# Residue replacements in a minibinder against a DUF86 protein

The target was a DUF86 domain-containing protein from Methanomicrobiales.

Target sequence: MDRDLSLLKDIQIMCSDAISFLGNRSREDLMKDRQLQYALIRCLEVIGEAAKLVSSDTKDRYPEIPWSEYAKTRDFLIHSYAKIDTDIIWQSVKNDLPELLRILNNPAR

Starting binder sequence: NREEEAEELFEKLMELIEEFSEGEDDETRNDFYTIAYIVFRAFPRAGRSEEEVLDEFIERIKNR

This is the structural model for those sequences.
């Protein structure tokens, strides 16, 4: 319970940070800014690690979240550094993390 | 079990990448990881079979 609460908070904070860091930048802006890329990769790494550690009971409370897929995102990032980082980063931060944050803020009933 | 299904799919994608990237340069290998990520994340767990995702991966590699 205490660990799951901390893990969920970590995910919420990292989602918020990643969304804010990317801001209104385009995909091309992201491709040109390695410092931004590294900051977002760190956020995604923390999210993935936390998703791996969350208990099955807590995962059942958020059935809309693809927990295992978030956990594996870190593994993809580790294997492909330059090119795959940009595409994975963009997809995750732009299209996935806002929904993840929304779900965590409003648990399913 | 969804977690087991995701782990199995990930491992099979890694095997296919190693198989198809044999003899390829690093750029091509990175493209394979990108394609693997896309199919892994773009096909949510509901209703999709492992075979369907793996077939999509192979098709995308051949059409890249």
């Amino acid at each position: 319970m205490d660990r799951d609460l901390s893990l969920l908070k970590d995910i919420q904070i990292m989602c918020s940070d990643a969304i804010s860091f990317l801001g209104n930048r385009s995909r091309e802006d992201l491709m040109k800014d390695r410092q931004l890329q590294y900051a977002l990769i760190r956020c995604l790494e923390v999210i993935g690690e936390a998703a791996k550690l969350v208990s099955s009971d807590t995962k059942d409370r958020y059935p809309e979240i693809p927990w295992s897929e978030y956990a594996k995102t870190r593994d993809f990032l580790i294997h492909s550094y330059a090119k795959i980082d940009t595409d994975i980063i963009w997809q995750s931060v732009k299209n996935d993390l806002p929904e993840l944050l929304r779900i965590l803020n409003n648990p399913a009933r | 079990n969804r977690e087991e299904e995701a782990e199995e799919l990930f491992e099979k994608l890694m095997e296919l990448i190693e198989e198809f990237s044999e003899g390829e340069d690093d750029e091509t290998r990175n493209d394979f990881y990108t394609i693997a990520y896309i199919v892994f994340r773009a096909f949510p767990r509901a209703g999709r079979s492992e075979e369907e995702v793996l077939d999509e991966f192979i098709e995308r590699i051949k059409n890249r």

All structures and binding effects described here were computed, not measured in a laboratory.

## p.Phe10Ser, p.Tyr37Trp and p.Pro44Val

These replacements greatly increased predicted affinity, and the variant became the parent sequence. On binder helix 2, Trp37 kept tyrosine's packing against target Phe76, Ile88 and Gln91 but hydrogen-bonded to Thr73 instead of Ser92. Val44 reached target Pro66, Ser68 and Glu69, where proline had made no steady contact. On helix 1, Ser10 gave up most of phenylalanine's packing, while binder Leu13 gained contact with target Phe76. The broader indole and the removal of a helix-straining proline may both have contributed.

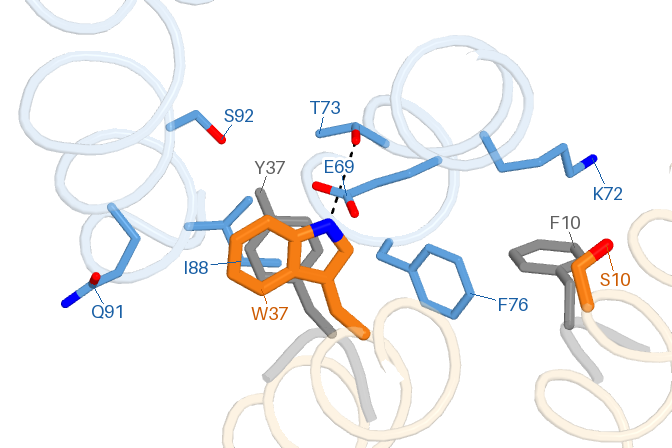
Binder p.Tyr37Trp and p.Phe10Ser near target Lys72, Thr73 and Phe76, with old side chains gray, new ones orange and target residues blue. The close-ups each come from a single predicted structure, whose polar contacts are dashed; only those that persist from model to model count as bonds in the text.

## p.Glu7Arg, p.Asn30Ser and p.Trp37Phe

Predicted binding was sharply reduced. Arg7, on binder helix 1, replaced a salt bridge to target Lys72 with a meeting of like charges. On helix 2, Ser30 only grazed target His79 and Asp85, where asparagine had packed. Phe37, lacking the indole NH, lost the hydrogen bond to target Thr73, along with the Gln91 contact.

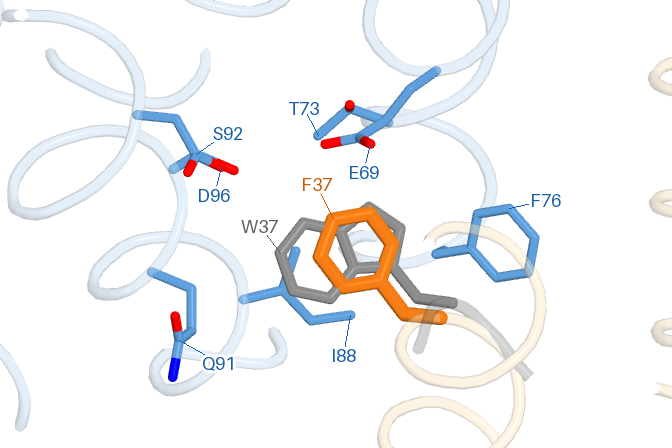
Binder p.Trp37Phe with target Thr73, Phe76, Ile88 and Gln91.

## p.Arg29His and p.Arg41Glu

This helix 2 pair was expected to hurt badly, and the complex could not be modelled reliably. Binder Arg29 had no steady contact, but Arg41 had formed salt bridges with target Glu69 and Asp96. Glutamate would probably be repelled by those carboxylates.

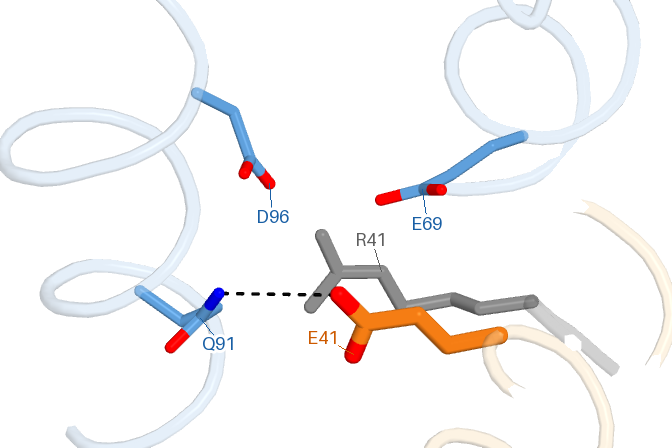
Binder p.Arg41Glu with target Glu69, Gln91 and Asp96.

## p.Glu7Asp, p.Arg41Lys and p.Ala42Leu

Predicted affinity decreased. Binder Asp7 preserved the salt bridge to target Lys72, and Lys41 those to Glu69 and Asp96. Position 42, on helix 2, made no steady contact before or after. Binder Phe40 lost its packing against target Ser68, but the contacts offered little other explanation.

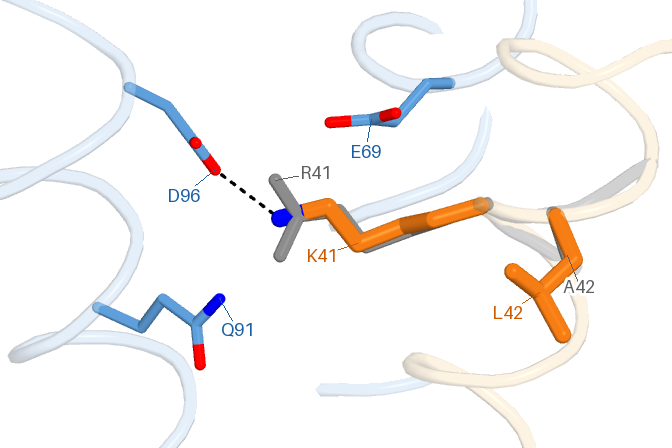
Binder p.Arg41Lys and p.Ala42Leu with target Glu69, Gln91 and Asp96.

## p.Glu7Arg, p.Trp37Met and p.Arg41Tyr

The combination was predicted to be very harmful and left the binder's placement uncertain. It removed the charges that complemented target Lys72, Glu69 and Asp96, as well as the ring that hydrogen-bonded to Thr73. Any of these losses could have mattered.

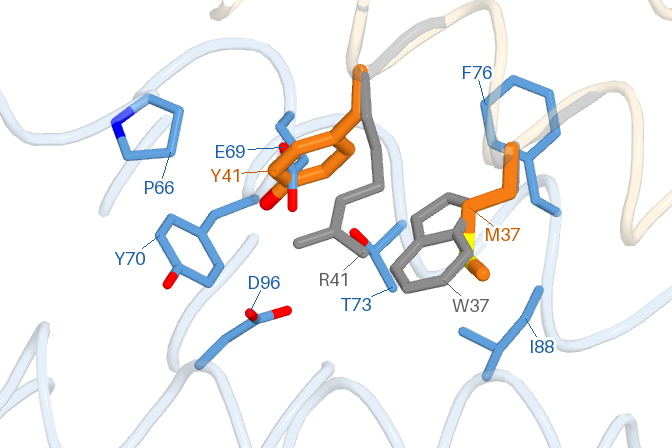
Binder p.Trp37Met and p.Arg41Tyr, overlaid on the parent's pose, with target Glu69, Thr73, Phe76 and Asp96.

## p.Asn1Ser and p.Arg41Lys

Together these were predicted to diminish binding. The binder's N-terminal residue made no steady contact in either form, and Lys41 still paired with target Glu69 and Asp96. Arginine's guanidinium can share hydrogen bonds more widely than lysine's ammonium group, a possible advantage that the contacts themselves did not reveal.

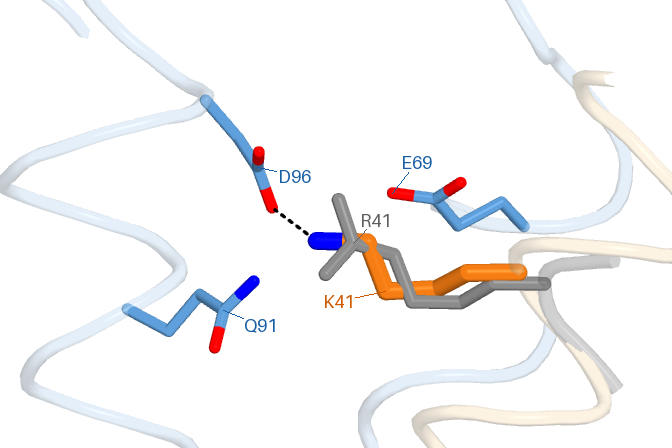
Binder p.Arg41Lys beside target Glu69, Gln91 and Asp96.

## p.Ala6Tyr, p.Glu11Leu and p.Val44Ile

A large decrease in predicted affinity followed. On binder helix 1, Tyr6 packed against target Ser68, which alanine had only brushed, while position 11 stayed out of contact. Ile44 kept valine's partners, but binder Leu13 lost target Phe76. Added bulk around target Ser68 may have shifted the helices.

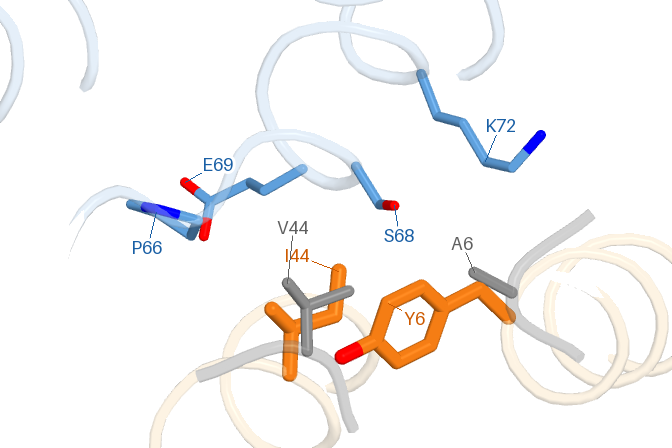
Binder p.Val44Ile and p.Ala6Tyr with target Pro66, Ser68, Glu69 and Lys72.

## p.Arg29Gln and p.Arg45Ala

Predicted binding fell steeply. Binder position 29 again had no steady partner. Arg45, further along helix 2, had packed against target Pro66 and formed salt bridges with Glu69 and Asp96. Alanine had neither the reach nor the charge for this, making it the likelier cause. Binder Trp37 also lost its hydrogen bond to target Thr73.

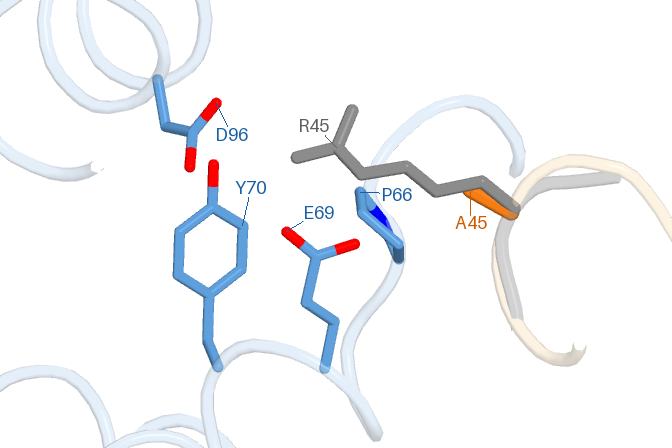
Binder p.Arg45Ala with target Pro66, Glu69, Tyr70 and Asp96.

## p.Glu7Asp, p.Met14Leu and p.Asn30Val

Predicted binding was improved, and this variant became the parent sequence. Binder Asp7 kept the salt bridge to target Lys72, and Leu14, also on helix 1, kept methionine's packing against Asp75 and Phe76. Val30 lay against target Lys83 and Asp85 rather than His79 and Asp85. Binder Ser10 settled against target Lys72 and Phe76, suggesting a closer fit that could not be credited to any one replacement.

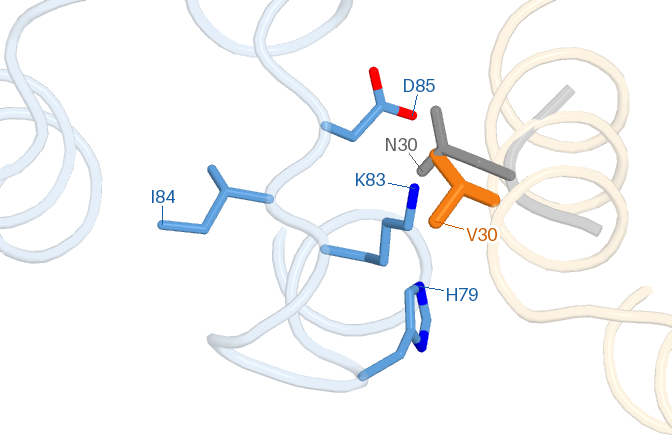
Binder p.Asn30Val with target His79, Lys83, Ile84 and Asp85.

## p.Val30Phe and p.Val44Met

These replacements were predicted to diminish binding considerably. Binder Phe30 gained target His79 but lost Asp85, while Met44 kept valine's partners. Elsewhere, binder Leu14, Asp26 and Phe40 lost their packing against target Asp75, Lys83 and Ser68, respectively. Larger side chains toward both ends of helix 2 may have kept it from lying flush.

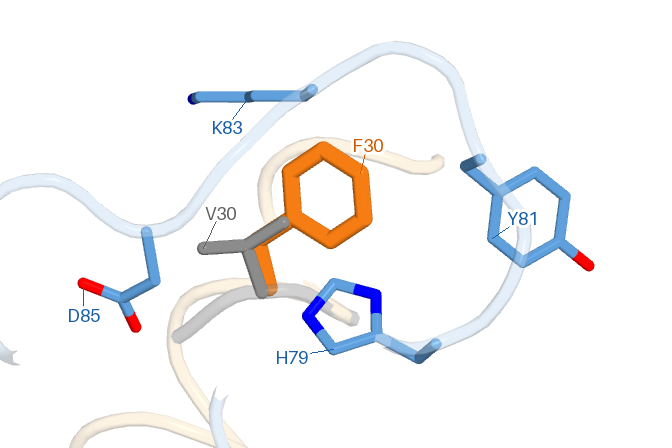
Binder p.Val30Phe with target His79, Tyr81, Lys83 and Asp85.

## p.Leu13Val, p.Glu27Leu and p.Phe40His

Predicted affinity decreased greatly, with no dependable binding geometry. Binder Leu13 and Phe40 had both packed against target Phe76, from helices 1 and 2, whereas Glu27 on helix 2 had scarcely reached target Lys83. Shorter valine and more polar histidine probably covered the aromatic ring less well.

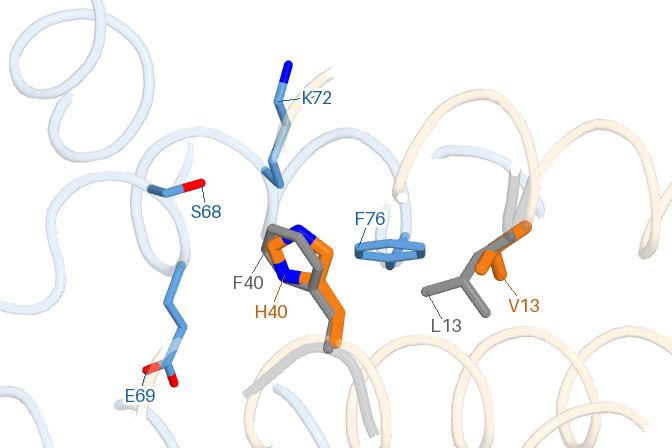
Binder p.Phe40His and p.Leu13Val with target Ser68, Glu69, Lys72 and Phe76.

## p.Tyr33Gln, p.Trp37Met and p.Val44Leu

This helix 2 variant was expected to hurt severely, and no convincing complex emerged. Binder Tyr33 had packed against target Phe76 and His79, and Trp37 against Phe76 and Ile88. Flexible side chains replaced both rings, plausibly loosening that patch, while Leu44 added bulk where valine had met target Pro66.

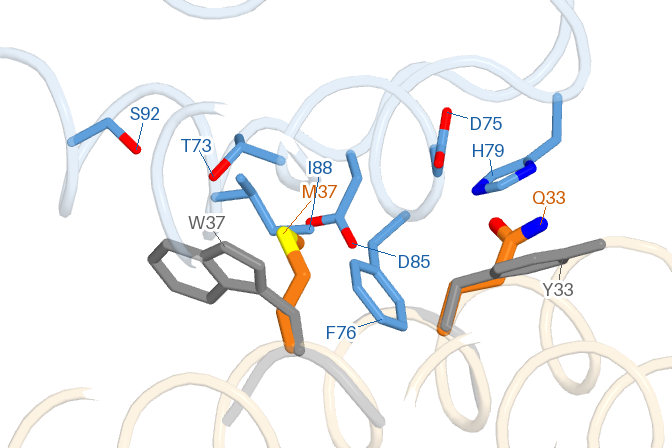
Binder p.Trp37Met and p.Tyr33Gln, overlaid on the parent's pose, with target Thr73, Phe76, His79 and Ile88.

## p.Phe40His, p.Arg41Lys and p.Glu59Arg

The set was predicted to be strongly harmful. Binder His40 still met target Lys72 and Phe76 but lost Ser68, and Lys41 kept its salt bridges but lost target Gln91. Binder position 59, on helix 3, made no steady contact. Polar histidine beside target Phe76 was again a plausible liability.

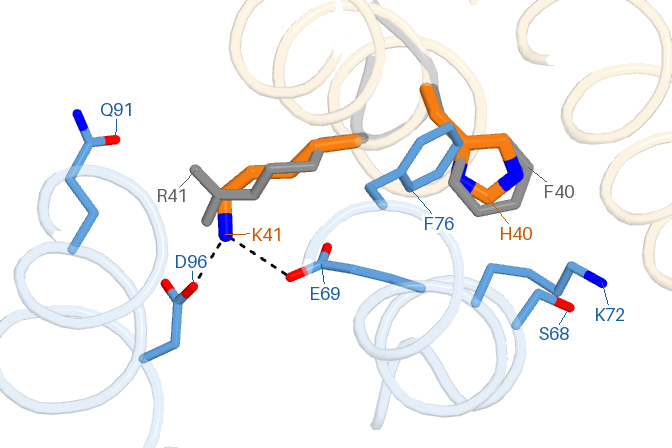
Binder p.Phe40His and p.Arg41Lys with target Ser68, Glu69, Lys72, Phe76 and Asp96.

## p.Glu18Asp and p.Tyr33Thr

This pair was predicted to boost binding and was carried forward in the parent sequence. Binder Thr33 kept target Phe76, released His79 and hydrogen-bonded to Ser80. On helix 1, Asp18 hydrogen-bonded to target His79, where glutamate had made no steady contact. Binder Leu14 and Ile17 also packed against that histidine, with Leu14 adding a backbone hydrogen bond but losing target Asp75. Removing the tyrosine ring may have let helix 1 close around target His79.

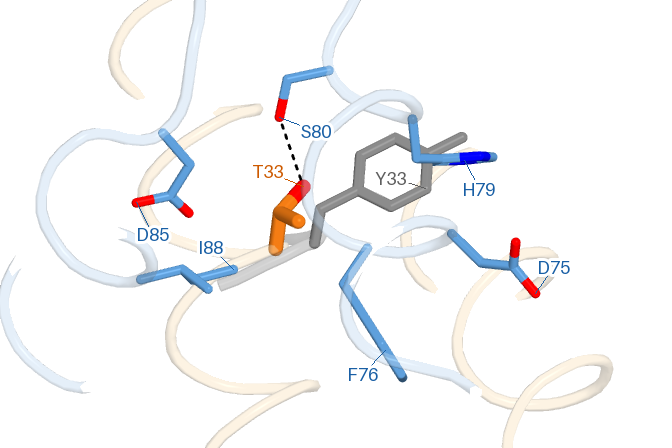
Binder p.Tyr33Thr with target Phe76, His79, Ser80 and Ile88.

## p.Ile17Val, p.Arg41Lys and p.Arg48Lys

Predicted binding was essentially unchanged, and the parent sequence was retained. Binder Val17 still packed against target His79, and loop position 48 had no steady partner. Lys41 kept its salt bridges but lost target Gln91, while binder Leu14 regained target Asp75. Lysine at 41 thus appeared tolerable in this setting.

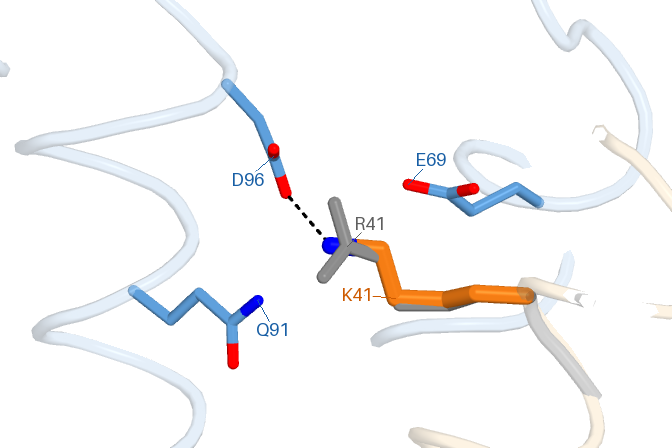
Binder p.Arg41Lys shown against target Glu69, Gln91 and Asp96.

## p.Asp7Ser, p.Ile17Asp and p.Arg41Lys

Predicted affinity dropped markedly, and the binder could not be placed with confidence. Ser7 lacked the charge to pair with target Lys72, and Asp17 put a carboxylate where nonpolar side chains had packed against target His79. These seemed likelier causes than the previously tolerated Lys41.

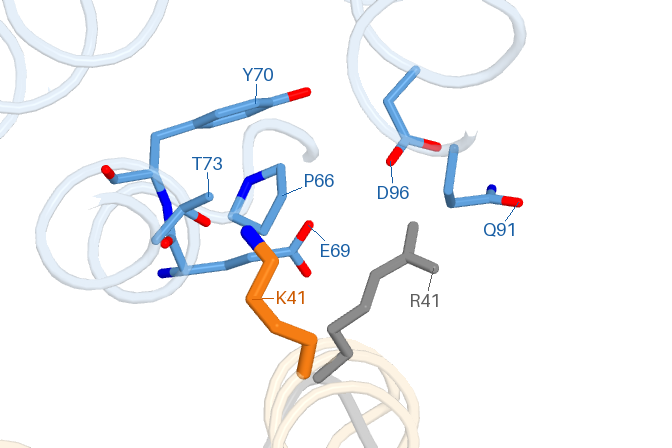
Binder p.Arg41Lys, overlaid on the parent's pose, with target Glu69, Gln91 and Asp96.

## p.Ser10Arg, p.Leu14Asp and p.Val44Phe

The replacements were expected to hurt greatly, and the modelled arrangement was unreliable. Binder Arg10 would bring positive charge near target Lys72, Asp14 would remove nonpolar cover from target Phe76 and His79, and Phe44 might crowd target Pro66, Ser68 and Glu69.

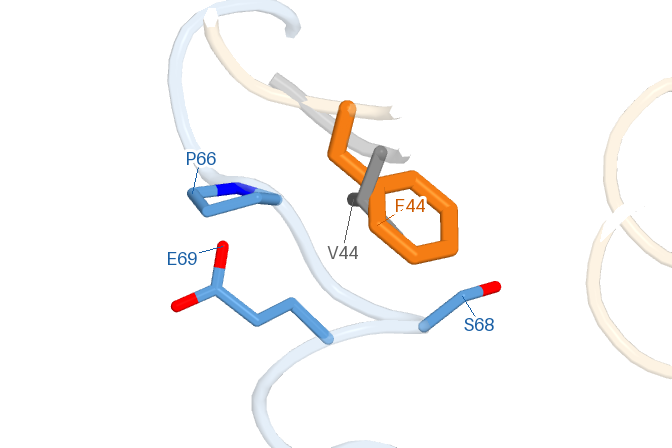
Binder p.Val44Phe with target Pro66, Ser68 and Glu69.

## p.Glu3His, p.Asp26Asn and p.Thr33Asp

Predicted binding was much reduced, without a trustworthy complex. Binder Glu3, early in helix 1, had formed a salt bridge with target Lys59 that histidine was unlikely to sustain. Asp26, on helix 2, had only skimmed target Ala82 and Lys83. Asp33 exchanged threonine's methyl and hydroxyl for a charge beside target Phe76, probably a poor match.

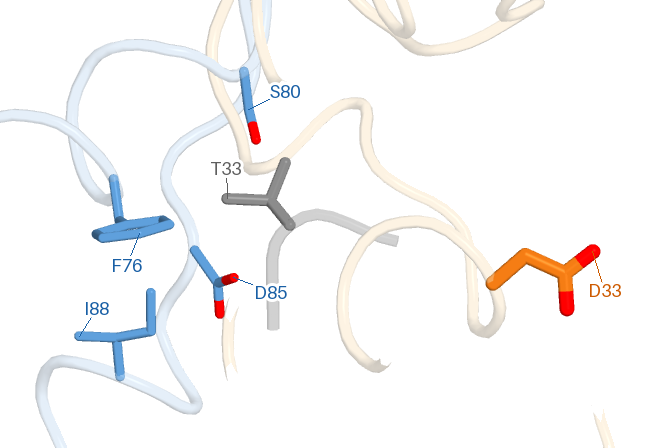
Binder p.Thr33Asp, overlaid on the parent's pose, with target Phe76, Ser80, Asp85 and Ile88.

## p.Asp18Asn, p.Val30Ile and p.Trp37Phe

This combination was predicted to diminish binding. Binder Asn18 still hydrogen-bonded to target His79, and Ile30 kept valine's partners. Phe37 gained target Glu69 but again lost Gln91 and the Thr73 hydrogen bond, pointing to the missing indole as the probable cause.

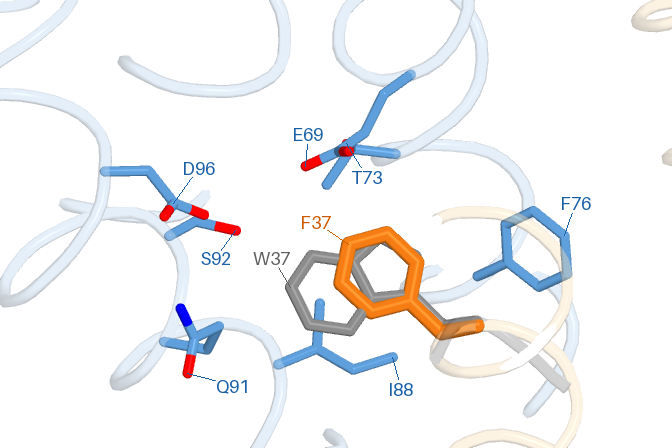
Binder p.Trp37Phe among target Glu69, Thr73, Phe76, Ile88 and Gln91.

## What the predictions favored

The best design carried p.Glu7Asp, p.Phe10Ser, p.Met14Leu, p.Glu18Asp, p.Asn30Val, p.Tyr33Thr, p.Tyr37Trp and p.Pro44Val. Its interface was modelled with confidence, and its predicted binding was far better than that of the starting binder.

Final binder sequence: NREEEADELSEKLLELIDEFSEGEDDETRVDFTTIAWIVFRAFVRAGRSEEEVLDEFIERIKNR

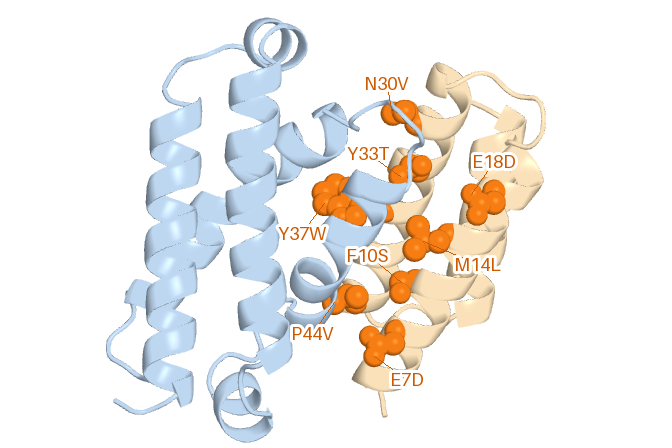
The final complex, with the target pale blue, the binder pale orange and side chains that differ from the start as orange spheres.

Because replacements were always combined, preferences at single positions remained inferences. The predictions favored nonpolar cover for target Phe76 from binder Leu13, Leu14, Trp37 and Phe40, with Trp37 also hydrogen-bonding to target Thr73. Around target His79, they favored aliphatic side chains at binder positions 14 and 17 and a short hydrogen-bonding one at 18. Compact residues suited binder positions 10, 30, 33 and 44, with Thr33 supplying a hydroxyl for target Ser80.

The favored charges were complementary: acids at binder positions 3 and 7 for target Lys59 and Lys72, and bases at 41 and 45, preferably arginine, for target Glu69 and Asp96. The predictions argued against reversing or removing those charges, placing carboxylates at binder positions 14, 17 or 33, giving up Trp37 or Phe40, and enlarging Val30 or Val44.